The target is a bacterial CMP/dCMP-type deaminase domain-containing protein.

Target sequence: MSASDEVFMRLALAEGRKALPACLPNPPVGCVFVKDGAVMASGFTQPPGQHHAEAMALAQSPGDLAGVTAYVTLEPCSFHGRTPSCAKALVARGIQRVVVAMLDPDPRNAGAGIEILKAAGVEVSVGVLERSAVYDMGAYLALSANAATPGSAA

Starting minibinder: GLSEEEIERLMRRMRRVPWFQRFMEAFRHYMARRPGLSEEERREIFFREFRRFYRQFGRYLEEELEQ

Predicted structure:
Amino acid sequence: MSASDEVFMRLALAEGRKALPACLPNPPVGCVFVKDGAVMASGFTQPPGQHHAEAMALAQSPGDLAGVTAYVTLEPCSFHGRTPSCAKALVARGIQRVVVAMLDPDPRNAGAGIEILKAAGVEVSVGVLERSAVYDMGAYLALSANAATPGSAA
Amino acid sequence: GLSEEEIERLMRRMRRVPWFQRFMEAFRHYMARRPGLSEEERREIFFREFRRFYRQFGRYLEEELEQ
Repeated sequence: MSASDEVFMRLALAEGRKALPACLPNPPVGCVFVKDGAVMASGFTQPPGQHHAEAMALAQSPGDLAGVTAYVTLEPCSFHGRTPSCAKALVARGIQRVVVAMLDPDPRNAGAGIEILKAAGVEVSVGVLERSAVYDMGAYLALSANAATPGSAA
Repeated sequence: GLSEEEIERLMRRMRRVPWFQRFMEAFRHYMARRPGLSEEERREIFFREFRRFYRQFGRYLEEELEQ
């Protein structure tokens, strides 16, 4: 039974759409934090070199995140260059539950962000509004991987 | 993977499919960040990226084509 999960994930998808086109080449990810049935924070992918969607929501959320569910359109990253990964940051802040629309198709990450959350005891649900997330982000994800490979792998 | 001919046939079928329109929008943004490429280089990138996109998400495109 995920009717409320779908409502909040729909809001996360709407947040992600705000990221375009300034977020490119990074994918247009959206995020909302919910406590007691109400959105308490939101975020979307910032321009390159700035916050991921989750980090933007974390910056709006003082204290620990006990009782908070994060709705994220893409699997939180398992690694990040100069900053802690989004999955690790959520764990460090005590997030109770993370709901993910789609896994990151990048084989370097695929599932690793979920495993970080699960290993820390965070409740995780995957696949809520997956088709909508793929519609919004799929092409950007495919192109972002190759954009990162030529420009950042070389 | 798909040949260029197979991709071109798919493109003719997919012209009005929202998912293909989404791919073309994303590809325009991708190429706008890569000035100075020859037409042949742009063509090669297009087919490479379309194959990657189709491999990852093609089942959703096929479901849309089925109506």

Nothing was measured in the laboratory: all structures and effects on binding are computed predictions.

## Design 1: positions 56 and 60

With Gln56→Val/Tyr60→Gln applied to the starting binder, predicted binding fell sharply, and the start remained the incumbent, or best design so far. On the binder's third helix, Tyr60 had rested against target Arg131 and Val134, while Gln56 only grazed target Pro105 and Ala142. The variant could not be placed reliably, so its contacts are unknown. Losing the aromatic ring is a plausible cause, though the mutations were not separated.

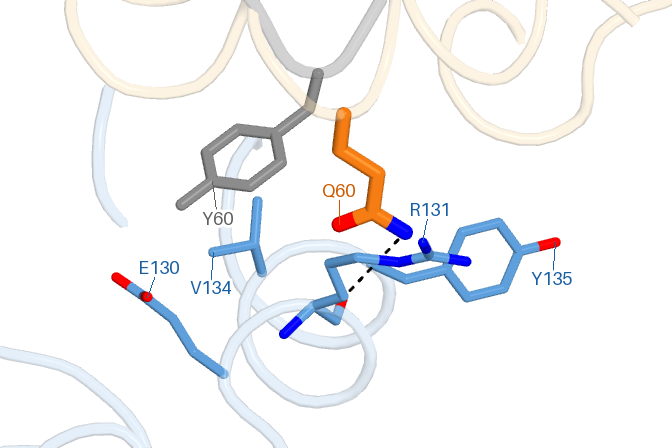
Tyr60→Gln near target Glu130, Arg131, Val134 and Tyr135, with the old side chain gray, the new one orange and target residues blue. These views use one predicted model apiece and draw its polar contacts as dashes; some don't hold up in repeat predictions, and the text doesn't count them.

## Design 2: positions 49 and 56

Glu49→Asp/Gln56→Tyr strengthened predicted binding and became the incumbent. The shorter Asp49 still touched target Leu143 and hydrogen-bonded to target Asn146. Tyr56 lay against target Pro105, Asp106 and Ala142, a patch that glutamine had hardly reached. Aromatic rings sit well on proline, so tyrosine may have supplied the gain, although neither mutation was tried alone.

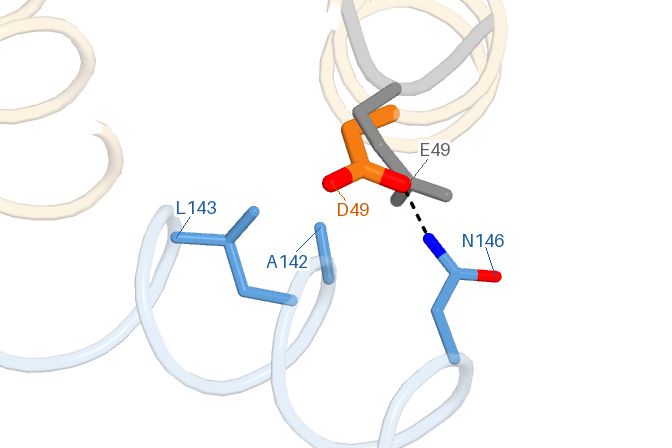
Glu49→Asp beside target Ala142, Leu143 and Asn146.

## Design 3: positions 30 and 48

Relative to the incumbent, Tyr30→Glu/Arg48→Lys was predicted to bind better, and both mutations were carried forward. The local contacts do not explain why. Glu30 only brushed target Pro25 and Leu143, where tyrosine had packed, and Lys48 lost arginine's faint contact with target Asn146. The benefit may have been indirect: binder Arg52 recovered a hydrogen bond to the backbone of target Ala142 that had disappeared in design 2.

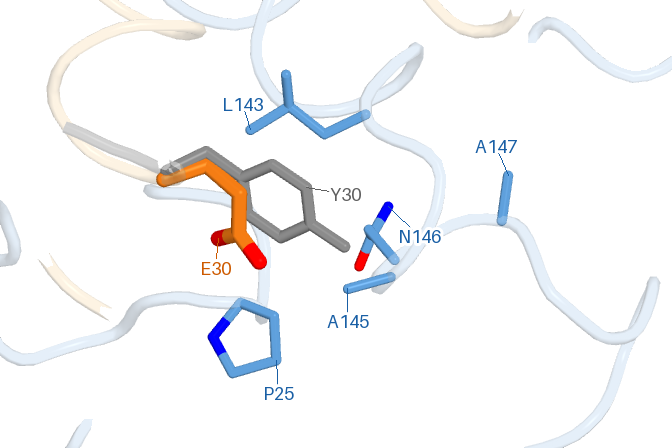
Tyr30→Glu with target Pro25, Leu143 and Ala145.

## Design 4: positions 25 and 56

The computed effect of Glu25→Met/Tyr56→Leu was roughly neutral, so the incumbent stayed. Position 25, on the binder's second helix, scarcely reached target Tyr140 with either side chain. Leu56 took over tyrosine's contact with target Pro105, suggesting that a sizeable aliphatic group can also cover this proline.

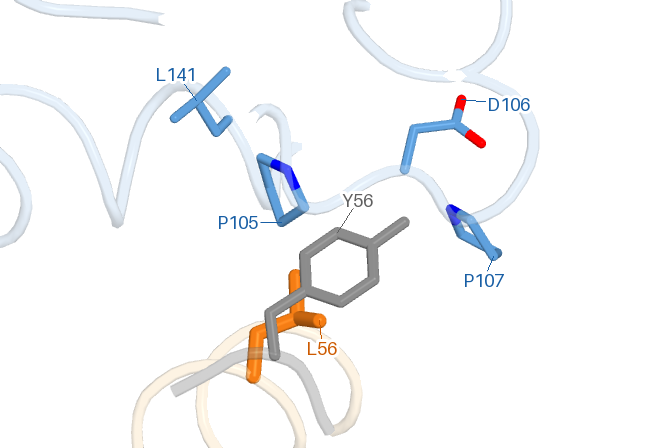
Tyr56→Leu near target Pro105, Asp106, Pro107 and Leu141.

## Design 5: positions 23 and 25

Prediction placed Phe23→Trp/Glu25→Met below the incumbent. Trp23 met target Ala139 as phenylalanine had, and Met25 made no lasting contact. Nearby, however, binder Ala26 came away from target Ala139, and binder Arg22 lost its packing against target Tyr135 and its hydrogen bond to the backbone of target Asp136. Since Met25 had been tolerated in design 4, the bulkier ring probably disturbed the fit of the second helix.

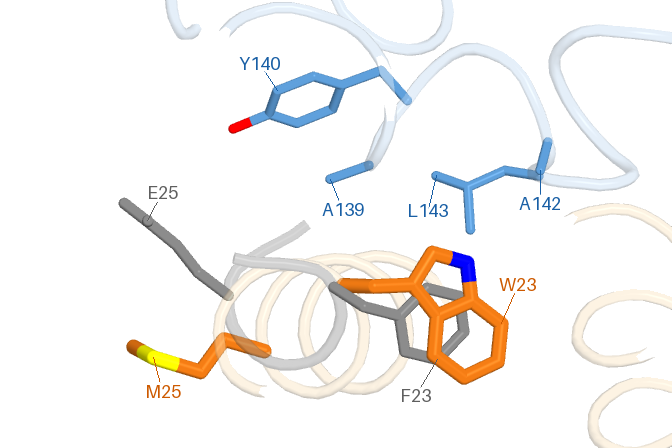
Phe23→Trp/Glu25→Met with target Ala139, Tyr140, Ala142 and Leu143.

## Design 6: position 19

The Trp19→Leu variant was predicted to bind far better and became the incumbent. On the second helix, leucine contacted the same target residues as tryptophan, Val134 and Tyr135. New contacts appeared along the third helix: Lys48 reached target Ser144, Tyr56 regained target Ala142, and Tyr60 hydrogen-bonded to target Glu130. As the only mutation, Leu19 earns the credit, perhaps because a smaller hydrophobic side chain let both helices settle more snugly.

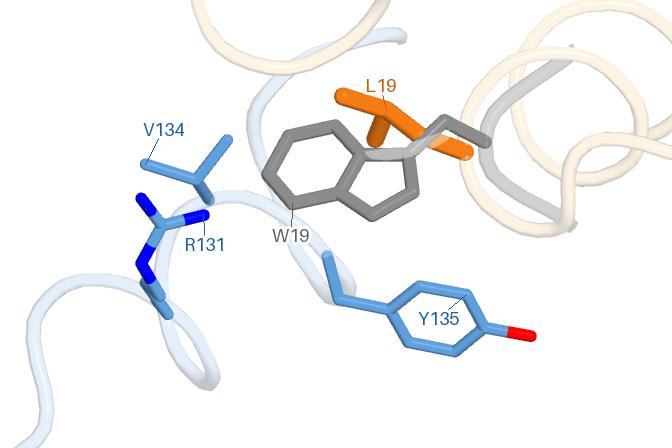
Trp19→Leu beside target Arg131, Val134 and Tyr135.

## Design 7: positions 18 and 34

When Pro18→Val/Arg34→Ala was applied, predicted binding dropped steeply, and the pair was discarded. Pro18 in the second helix had only skimmed target Tyr135, as had the loop residue Arg34 with target Ala145. No dependable bound structure emerged for the variant. Such marginal contacts cannot account for the loss; one or both residues may instead help shape the binder.

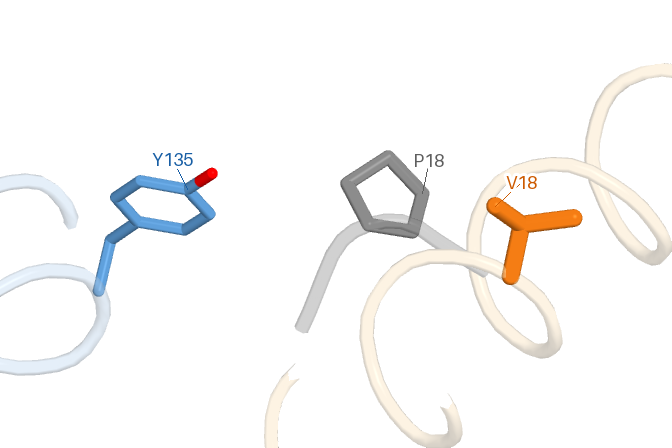
Pro18→Val near target Tyr135, with the variant superimposed on the incumbent's pose.

## Design 8: positions 52 and 63

Arg52→Glu/Glu63→Asp was computed to be unfavorable for binding. Asp63 preserved the salt bridge to target Arg131. Arg52 had leaned on target Ala142 and hydrogen-bonded to its backbone, whereas Glu52 made only glancing contact with target Ala142 and Asn146. A carboxylate cannot donate a hydrogen bond to a backbone carbonyl, making position 52 the likelier source of the loss.

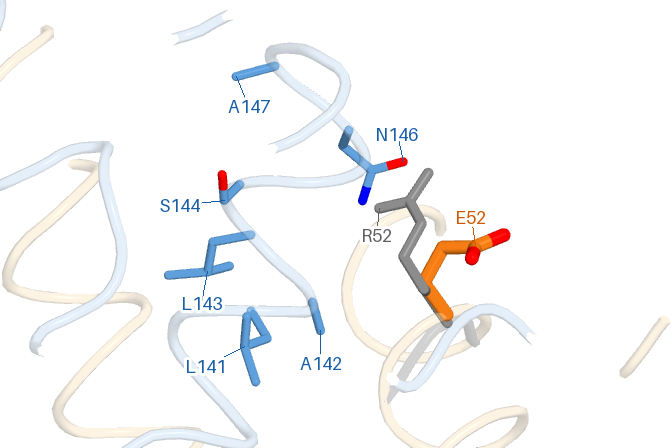
Arg52→Glu with target Leu141, Ala142, Leu143, Ser144 and Asn146.

## Design 9: position 52

Modelling put Arg52→Met far below the incumbent. Methionine stayed against target Ala142 but could not form the backbone hydrogen bond. Both replacements at this position lost that bond, which suggests that arginine's polar tip matters and a long nonpolar chain is no substitute. The contacts do not show why this design fared worse than the one carrying glutamate.

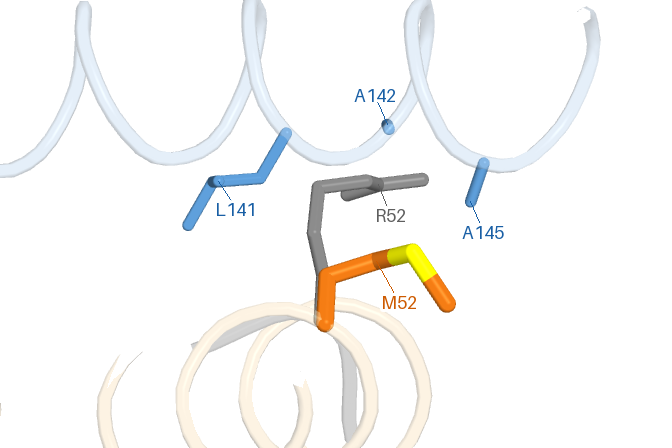
Arg52→Met near target Leu141, Ala142 and Ala145, with the incumbent superimposed on the variant's pose.

## Design 10: positions 26 and 27

Compared with the incumbent, Ala26→Leu/Phe27→Leu was expected to bind worse. Leu26 retained alanine's contacts with target Ala139 and Tyr140, and Leu27 engaged target Leu143 more fully than phenylalanine had. Yet binder His29 lost its hydrogen bond to target Tyr140, and binder Arg33 left target Leu24. Extra bulk at position 26 may have pushed this end of the helix outward.

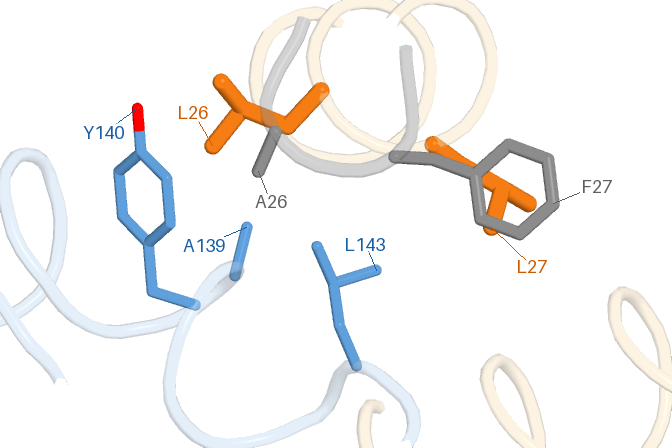
Ala26→Leu/Phe27→Leu beside target Ala139, Tyr140 and Leu143.

## Design 11: positions 56 and 60

The Tyr56→Trp/Tyr60→His variant was predicted to bind about equally well and was not adopted. Trp56 kept tyrosine's partners and added target Leu141. His60 preserved the hydrogen bond to target Glu130 and the contact with target Val134, while its other packing shifted from target Arg131 to Glu130. Both sites seem to accept another ring that does similar work.

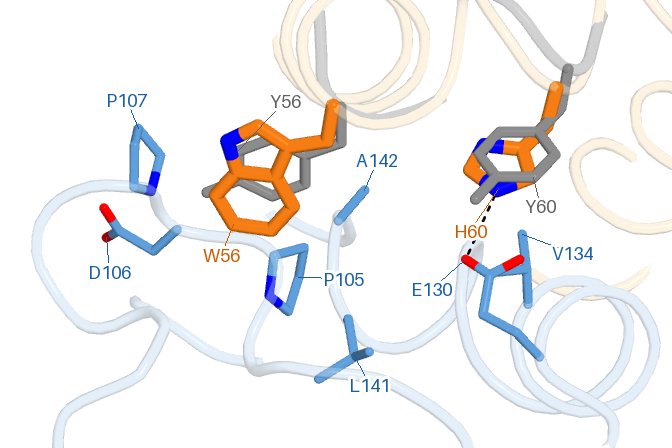
Tyr56→Trp/Tyr60→His with target Pro105, Asp106, Glu130, Val134, Leu141 and Ala142.

## Design 12: positions 23 and 57

With Phe23→Trp/Phe57→Val in the binder, predicted binding went far down. Phe57, on the third helix, had nestled among target Met102, Pro105, Val134 and Gly138; the short valine made only faint contacts there. Trp23 still met target Ala139, but binder Arg22 and Ala26 lost contacts, as in design 5. Both mutations may have hurt, with the underfilled hydrophobic patch plausibly explaining the larger drop.

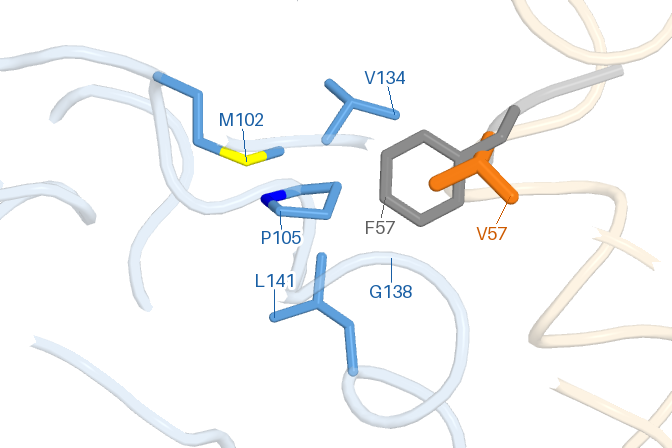
Phe57→Val among target Met102, Pro105, Val134, Gly138 and Leu141.

## Design 13: positions 26 and 57

Ala26→Tyr/Phe57→Asn greatly weakened computed binding. Asn57 hydrogen-bonded to the backbone of target Gly138 but gave up target Met102, Pro105 and Val134, probably a poor trade on a nonpolar surface. Tyr26 remained against target Ala139 and Tyr140, while binder His29 again lost its hydrogen bond. Crowding at one site and lost packing at the other could both have contributed.

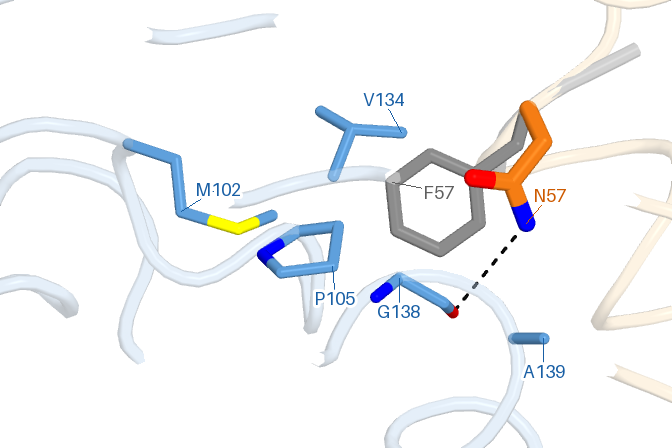
Phe57→Asn among target Met102, Pro105, Val134, Gly138 and Ala139.

## Design 14: positions 33 and 45

Against the incumbent, Arg33→Met/Ile45→Val was predicted to bind about the same and was not kept. Met33, at the end of the second helix, held arginine's contact with target Leu24 and added target Pro25. Position 45 hardly reached target Ser144 before or after. These sites appear peripheral enough to tolerate change.

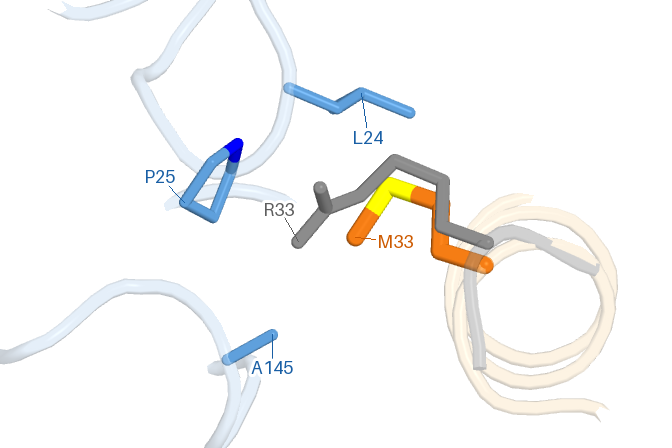
Arg33→Met near target Leu24, Pro25 and Ala145.

## Design 15: positions 27 and 33

The modelled effect of Phe27→Met/Arg33→Leu was essentially neutral, leaving the incumbent in place. Met27, like phenylalanine, only grazed target Leu143, and Leu33 kept the contact with target Leu24. Together with design 14, this suggests that position 33 offers the target a hydrocarbon surface and that its charge is dispensable.

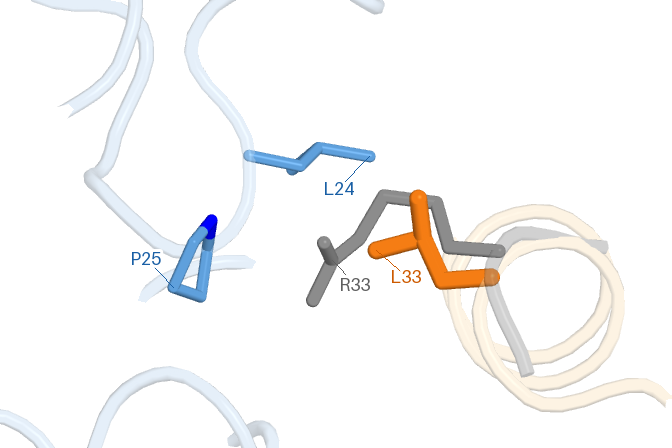
Arg33→Leu beside target Leu24 and Pro25.

## Design 16: positions 26 and 56

Prediction ranked Ala26→Phe/Tyr56→Lys far below the incumbent. Phe26 added target Asp136 to alanine's contacts, but binder Arg22 lost its hydrogen bonds to the target backbone at Tyr135 and Asp136, and binder His29 lost its bond to target Tyr140. Lys56 kept target Pro105 while releasing target Asp106 and Ala142. Every enlargement of position 26 coincided with loss of the His29 bond, pointing to crowding, though each came with a second mutation.

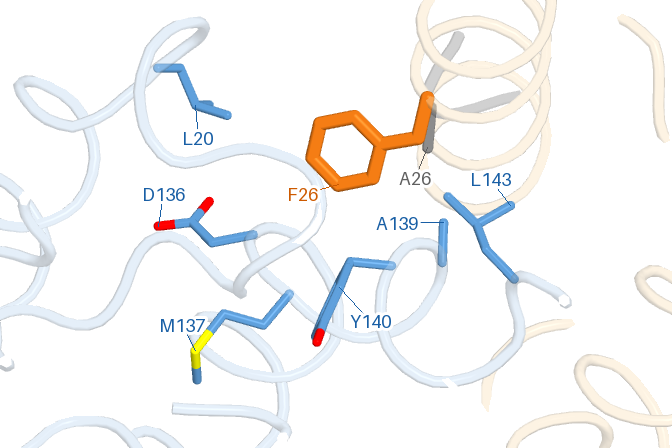
Ala26→Phe with target Leu20, Asp136, Ala139, Tyr140 and Leu143.

## The highest-ranked design

Design 6 was the best overall, predicted to bind far better than the start, and its modelled interface was confident. It carried Trp19→Leu/Tyr30→Glu/Arg48→Lys/Glu49→Asp/Gln56→Tyr.

Final sequence: GLSEEEIERLMRRMRRVPLFQRFMEAFRHEMARRPGLSEEERREIFFKDFRRFYRYFGRYLEEELEQ

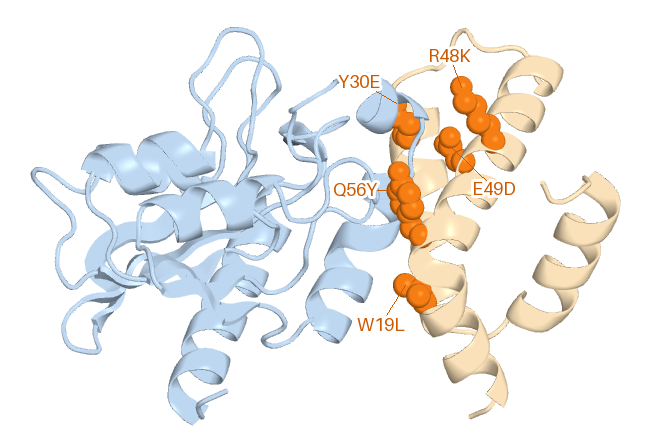
The final complex, with the target pale blue, the binder pale orange and side chains that differ from the start as orange spheres.

## What the target wants from a binder

The predictions favor two helices fitted closely along target residues 130 to 145. On the binder's second helix, they prefer leucine over tryptophan at position 19, facing target Val134 and Tyr135. Phe23 and a small Ala26 appear to suit target Ala139, leaving binder Arg22 and His29 within hydrogen-bonding reach of the target.

On the third helix, they favor Arg52 as a donor to the backbone of target Ala142, an aromatic residue or leucine at 56 over target Pro105, and Phe57 in the adjoining hydrophobic patch. A hydrogen-bonding ring at 60 suits target Glu130, while binder Glu63 pairs with target Arg131 and binder Asp49 bonds to target Ser144. Binder positions 25, 27, 33 and 45 seem more permissive.

The predictions argue most directly against replacing Arg52. On the evidence of paired mutations, they also disfavor added bulk at 23 or 26, a small or polar residue at 57, loss of the ring at 60, and changing Pro18 and Arg34 together.